Mutational analysis of a minibinder directed against MM9

The target was MM9, a synthetic protein construct, with the sequence: MVLDVTKDHWLPYVLLAQLPVMVLFRKDNDEEAKKVEYIVRELAQEFDGLIRVFYVDINKAPEIAKKYNITTTPTVAFFHNGELKSVFTGAITKDQLRDEILKYLGLEHHHHHH

The starting binder, a 65-residue miniprotein, had the sequence: MKISAEELIKELRKKLKEVDSEEKKRFIRFLIRALEMVKNRPGLDEGDLDFILDVIDSNPSFKLN

Backbone model:
């Protein structure tokens, strides 16, 4: 299960995390975001214990979206060591996100063999 | 513009003396403890400090579970 993060827990849950963090910025009733939510839940299960995964509802935590200039949803952002490392918008795929996860885990080679 | 965890803790201790709400005080103490656990990590920046100070001023709905 992937938790929503609000402004109160942004620092301790995301910025101070020991593991790489994947954050999906979304809003309720966004049909485009549902596909990415499913992908994010699958990856959260696949990499359980190796990454942290959170949702941010941009309507409930507009301060977080403003801080990182998140103007569209769905947007997936990666944080590591307190820093925003990468942002994905538009046609987000599971393979894109998996490759990025593997990069922060130091496992990026050999994933794309045909 | 980078701010060390130690600098952020100092600013939070200053803020702790300024607030009069027990809920805000508990939240600030929680943040300080979290930072003390990771104070050797790469520094945050001034935007992160500003964000945290704004959260404190906006009456956080912090709960411990």
């Amino acid at each position: 299960m992937v938790l929503d993060v609000t402004k109160d827990h942004w620092l301790p849950y995301v910025l101070l995390a020991q593991l790489p963090v994947m954050v999906l910025f979304r809003k309720d009733n966004d049909e485009e975001a549902k596909k990415v939510e499913y992908i994010v839940r699958e990856l959260a299960q696949e990499f359980d214990g190796l990454i942290r995964v959170f949702y941010v509802d941009i309507n409930k935590a507009p301060e977080i979206a403003k801080k990182y200039n998140i103007t569209t949803t769905p947007t997936v952002a990666f944080f590591h060591n307190g820093e925003l490392k990468s942002v994905f918008t538009g046609a987000i795929t599971k393979d894109q996100l998996r490759d990025e996860i593997l990069k922060y885990l130091g496992l990026e080679h050999h994933h794309h063999h045909h | 513009m980078k701010i060390s965890a130690e600098e952020l803790i100092k600013e939070l201790r200053k803020k702790l003396k300024e607030v009069d709400s027990e809920e805000k005080k508990r939240f600030i103490r929680f943040l300080i403890r979290a930072l003390e656990m990771v104070k050797n990590r790469p520094g945050l920046d001034e935007g992160d400090l500003d964000f945290i100070l704004d959260v404190i001023d906006s009456n956080p709905s912090f709960k411990l579970n």

The site was largely helical, with a hydrophobic patch formed by target Trp10, Leu11, Pro12, Leu15, Leu16 and Ile64, and charges supplied by target Lys7, Asp8, Glu63, Lys67 and Glu83. The binder engaged it through its second and third helices and several loops. All structures and binding outcomes described here were computed rather than measured. Each design was made from, and compared with, the best design at that point, termed the baseline.

1. K2R replaced binder Lys2, a loop residue that formed a salt bridge with target Glu83. Our calculations indicated that the mutation strongly disfavored complex formation. Arg2 kept the salt bridge and also packed against that glutamate, so the contacts did not explain the loss.

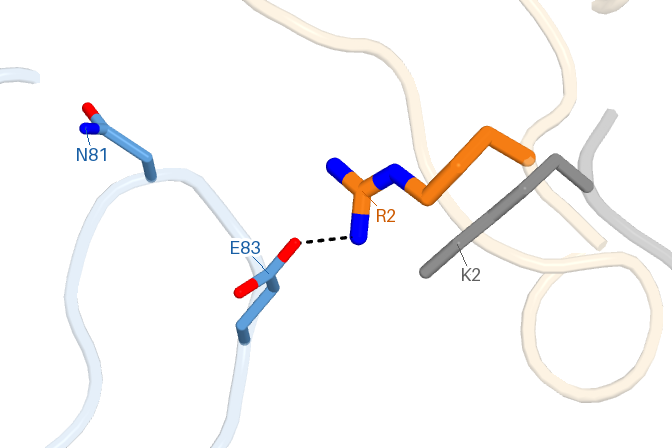
K2R beside target Asn81 and Glu83, with the old side chain in gray, the new one in orange and target residues in blue. Dashes in these pictures mark polar contacts in a single prediction; the description keeps to bonds found in a majority of the models.

2. D48R reversed the charge of binder Asp48, in helix 3, which lay against target Leu15 and paired with target Lys67. Carrying it, the binder formed a much weaker predicted interaction than the baseline. No reliable binding geometry emerged, plausibly because attraction to the lysine had become repulsion.

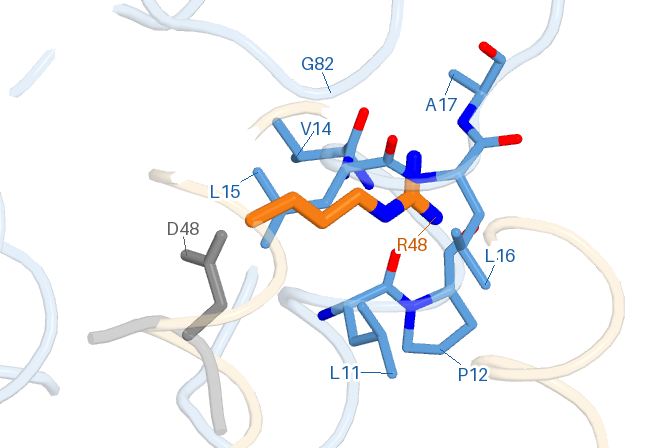
D48R superimposed on the earlier pose, with target Leu11, Pro12, Leu15 and Leu16.

3. V38R/R41F/D48L altered binder Asp48 and two loop residues: Val38, which touched target Leu16, and Arg41, which had no persistent partner. With these mutations in place, the modelled binder appeared to fall far short of the baseline. Its placement was uncertain. Removing the acid or bringing a charge against leucine could each have been costly, but their effects were not separated.

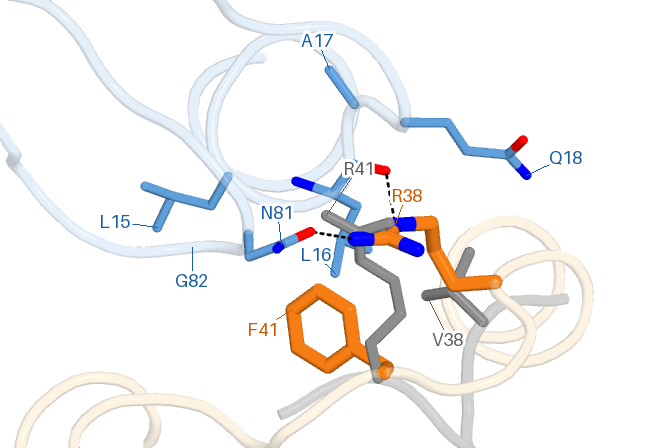
V38R and R41F with target Leu15 to Gln18, Asn81 and Gly82.

4. P60Q changed a binder loop proline that only grazed target Asp8. The binder ended up with about the same predicted affinity, and the baseline was retained. Gln60 made no lasting contact, binder Ser61 and Phe62 lost their backbone hydrogen bonds to target Asp8, and Phe62 left target His9. These contacts may therefore have contributed little.

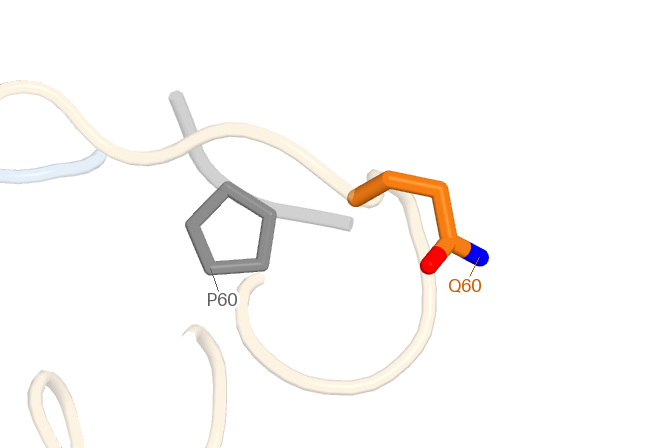
P60Q, with the old binder superimposed on the new pose and no target residue near enough to draw.

5. K2E/R41F/F62Y changed binder Lys2, the partner of target Glu83, the unengaged binder Arg41, and binder Phe62, which contacted target Asp8 and His9. Calculations indicated that the combination greatly disfavored binding. The complex could not be modelled with confidence. Repulsion between binder Glu2 and target Glu83 was one possible cause, although even the conservative K2R had fared badly.

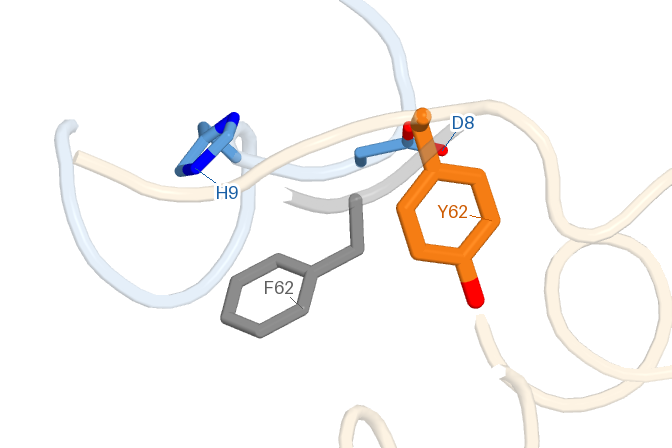
F62Y overlaid on the earlier pose, with target Asp8 and His9.

6. D45E lengthened a binder loop aspartate that lightly touched target Lys67. With this mutation, the computed interaction was far weaker than that of the baseline. Glu45 found no stable partner, and binder Phe62 lost its hydrogen bond to target Asp8, while binder Arg41 and Val55 gained packing against target Asn81 and Asp8, respectively. These mixed changes offered no clear explanation.

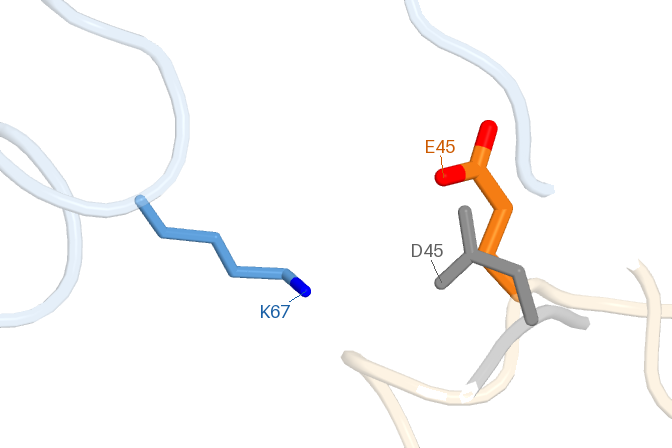
D45E near target Lys67.

7. R41V/D48E shortened the unengaged binder Arg41 and extended the acid that contacted target Leu15 and Lys67. With both in place, the binder was predicted to underperform the baseline. Glu48 preserved both contacts and Val41 reached target Leu16. Binder Phe30 and Pro42 gained packing, but binder Phe51 parted from target Ile64, and binder Phe62 from target His9. The longer acid may have shifted helix 3, though it was not tested alone.

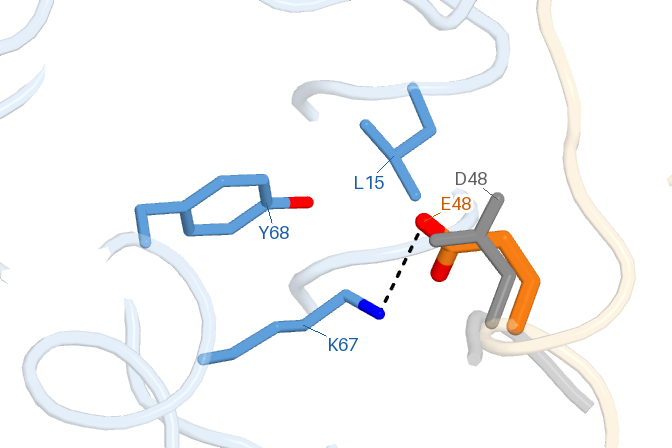
D48E with target Leu15, Lys67 and Tyr68.

8. G47H/F51Y/F62E altered binder Phe62, beside target Asp8 and His9, and two residues of helix 3. Binder Gly47 made a backbone hydrogen bond to target Lys67, and binder Phe51 nestled among target Lys7, Trp10, Glu63, Ile64 and Lys67. For this combination, predicted binding ended up much worse. No dependable pose was obtained. An added imidazole and hydroxyl may have crowded this closely packed region, but no single mutation could be blamed.

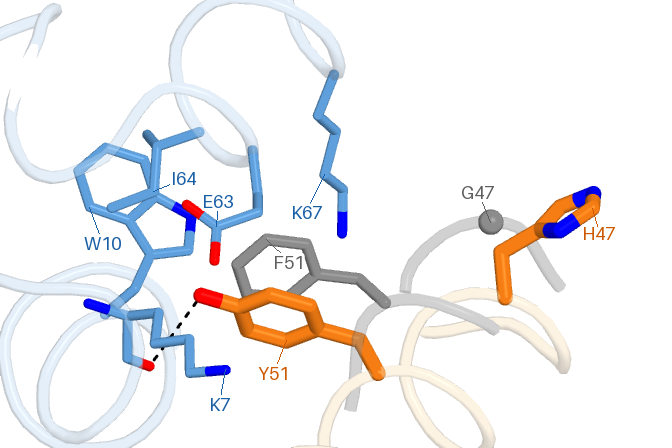
F51Y and G47H with target Lys7, Trp10, Glu63, Ile64 and Lys67.

9. F30E/G43Q replaced binder Phe30, which rested on target Pro12 from helix 2, and binder Gly43, a loop residue without a regular contact. Our calculations indicated that the pair favored complex formation, and it became the baseline. Glu30 did not engage the target, whereas Gln43 packed against target Glu83 and formed a main-chain hydrogen bond with the backbone of target Asn81. This loop anchor plausibly helped, although neither mutation was isolated.

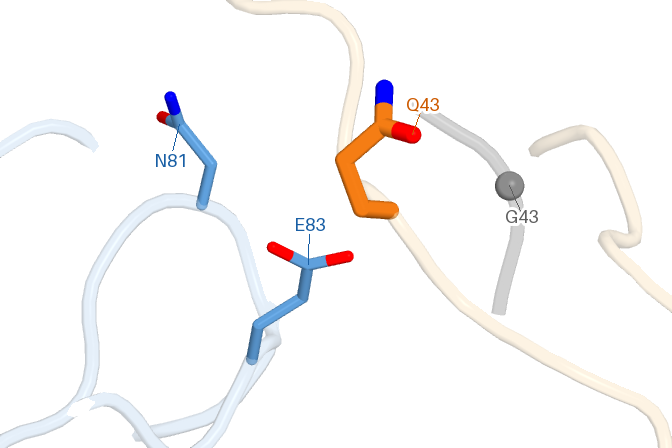
G43Q with target Asn81 and Glu83.

10. D48K placed a lysine at the binder position that contacted target Leu15 and Lys67. Carrying it, the binder was predicted to interact far more weakly than the baseline. As with arginine, its position became uncertain, consistent with a need for negative charge opposite target Lys67.

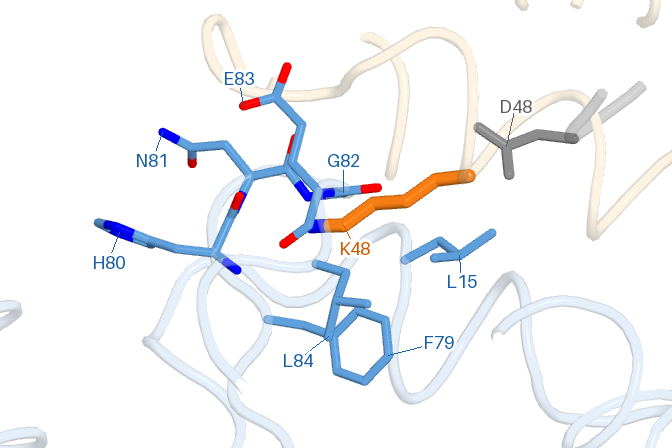
D48K superimposed on the earlier pose, with target Leu15 and Phe79 to Leu84.

11. F27Y added a hydroxyl to binder Phe27, in helix 2, which lay against target Asp8. With it in place, the modelled binder appeared to outbind the baseline, and the mutation was carried forward. Tyr27 kept the packing and hydrogen-bonded to the backbone of Asp8, a likely source of the gain. Binder Leu31 also reached target Leu11, and binder Pro60 replaced Phe62 against target Asp8.

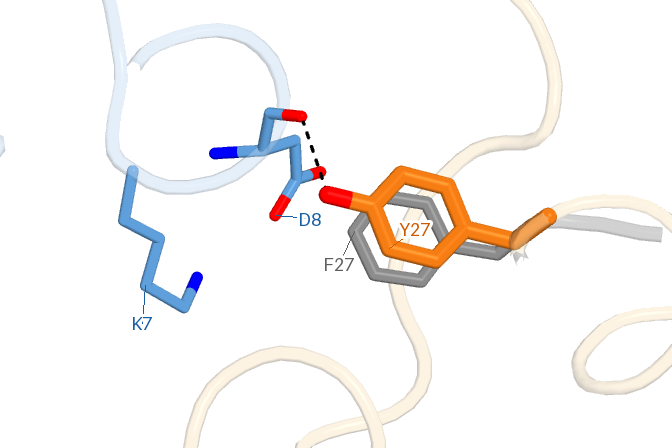
F27Y with target Lys7 and Asp8.

12. E30F/V38Y reverted the unengaged binder Glu30 and enlarged binder Val38, next to target Leu16. The binder ended up with much poorer computed binding. Phe30 regained target Pro12, while Tyr38 packed against target Leu16 and Gln18 and hydrogen-bonded to target Asn81 and the Ala17 backbone. Elsewhere, contacts with target Asp8 and Leu11 were both gained and lost, leaving the size of the decline unexplained.

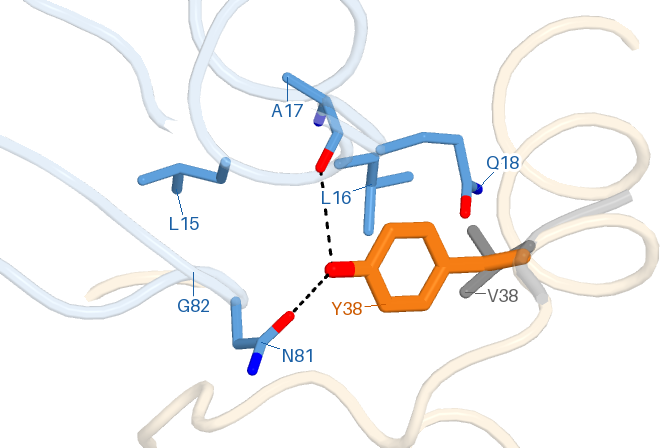
V38Y with target Leu15 to Gln18, Asn81 and Gly82.

13. E11K/M37K/V38Y combined the same substitution beside target Leu16 with lysines at binder Glu11 (helix 1) and Met37 (helix 2), neither of which held a contact. Calculations indicated that this set strongly disfavored association. The lysines stayed unengaged, and Tyr38 touched target Gln18 instead of Leu16. Binder Gln43 gained packing against target Asn81, but binder Asn40 lost its hydrogen bond to that residue, suggesting a disturbed loop.

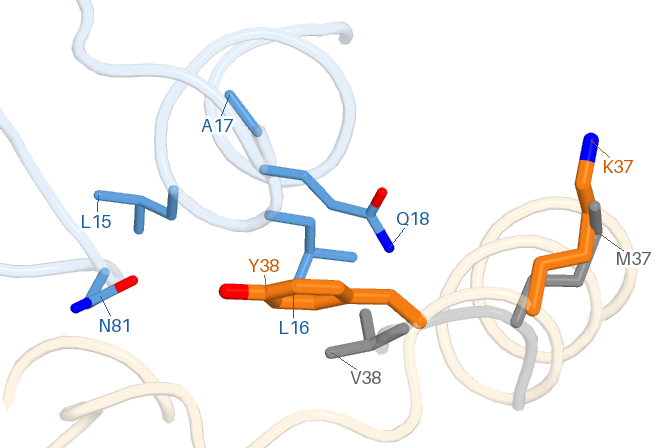
V38Y and M37K with target Leu15 to Gln18 and Asn81.

14. V38Y alone replaced the binder valine that touched target Leu16. Carrying only this change, the binder formed a far weaker predicted interaction than the baseline. Tyr38 contacted target Leu16 and Gln18 and hydrogen-bonded to target Asn81. The tyrosine was thus sufficient for the penalty in this background, for reasons its added contacts did not reveal.

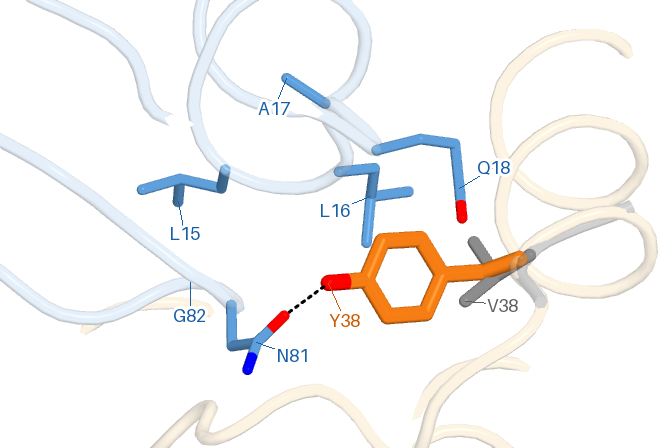
V38Y beside target Leu16, Ala17, Gln18 and Asn81.

15. E11K/V38Y again changed the unengaged binder Glu11 and the valine adjoining target Leu16. With both in place, the binder was expected to underperform the baseline by a wide margin. Lys11 found no partner and Tyr38 touched only target Leu16, while contacts shifted around target Lys7 and Asp8. The penalty probably came from the tyrosine, as in design 14.

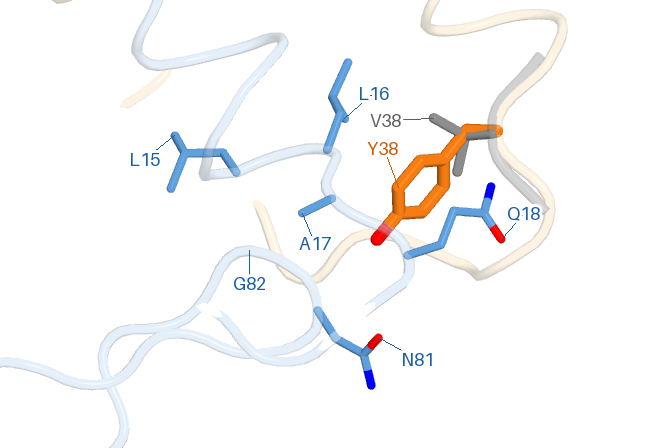
V38Y near target Leu15, Leu16, Gln18 and Asn81.

16. V38Y/N40G/I52T changed binder Val38, against target Leu16; binder Asn40, a loop residue hydrogen-bonded to target Gln18 and Asn81; and binder Ile52, which met target Leu11 from helix 3. For this combination, predicted binding ended up better, and it became the baseline. Tyr38 packed against target Leu16 and Gln18 and hydrogen-bonded to target Asn81. Gly40 was disengaged and Thr52 only brushed target Leu11, while binder Leu44 and Gln43 gained packing against target Leu11 and Asn81, respectively. Glycine may have relieved competition between positions 38 and 40 or let the loop accommodate the ring, but its role could not be separated from that of I52T.

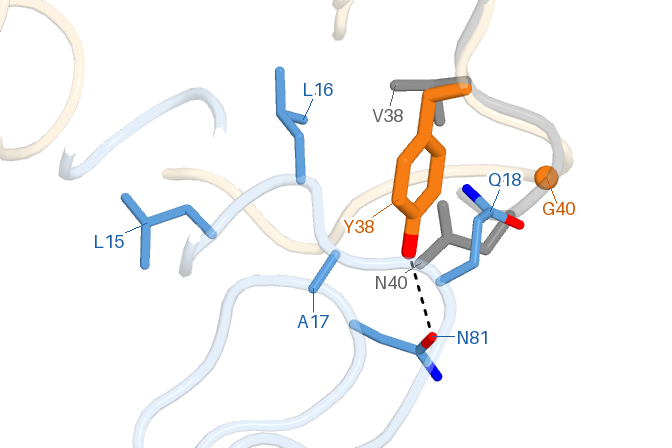
V38Y and N40G with target Leu15 to Gln18 and Asn81.

17. L8V shortened binder Leu8, in helix 1, which made marginal contact with target Leu11. Our calculations indicated that it was roughly neutral toward complex formation, and it was not adopted. Val8 had no consistent contact, suggesting that the original one mattered little.

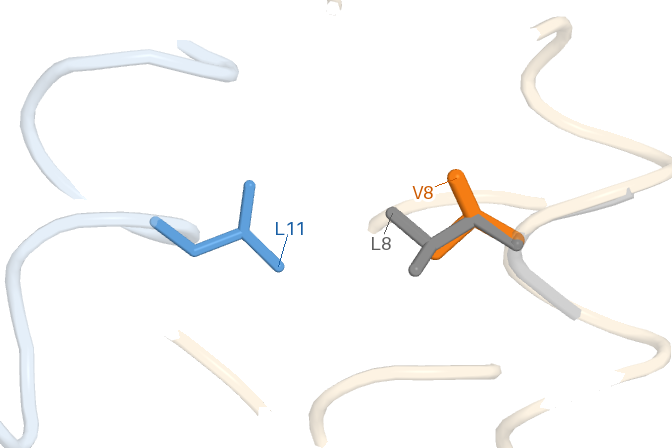
L8V near target Leu11.

The best binder overall was design 16, which carried F27Y/F30E/V38Y/N40G/G43Q/I52T. It was predicted to bind far better than the starting binder, with a confidently modelled interface. Its sequence was: MKISAEELIKELRKKLKEVDSEEKKRYIRELIRALEMYKGRPQLDEGDLDFTLDVIDSNPSFKLN

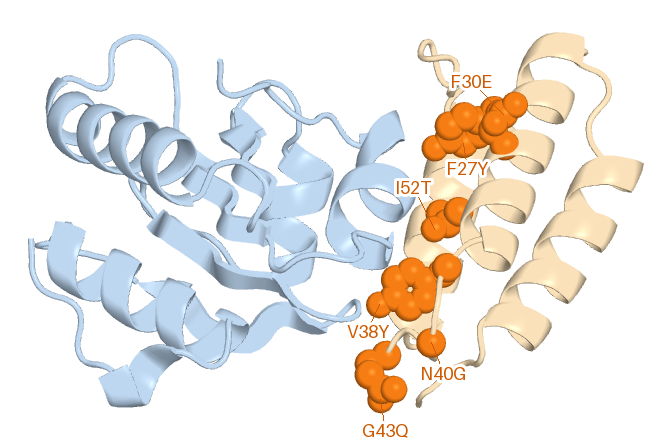
The final complex, with the target in pale blue, the binder in pale orange and side chains that differ from the start as orange spheres.

Taken together, the predictions favored a hydrophobic center bordered by specific polar contacts. Binder Leu31, Leu35, Pro42 and Leu44 covered target Leu11, Pro12, Leu15 and Leu16. In helix 3, the favored arrangement placed binder Phe51 against target Trp10 and Ile64, with binder Gly47 and Asp48 engaging target Lys67. At the edges, it had binder Lys2 opposite target Glu83, binder Tyr27 bonded to the backbone of target Asp8, and binder Gln43, introduced together with Glu30, against target Asn81. Tyrosine at binder position 38 was favored only in the company of N40G/I52T.

The predictions argued against positive charge at binder position 48, against Tyr38 without its accompanying mutations, and against assuming that conservative changes such as K2R and D45E are harmless. Alterations to binder Gly47 and Phe51 also warranted caution, although they were examined only in combination. Additional contacts alone were a poor guide to predicted affinity for this target.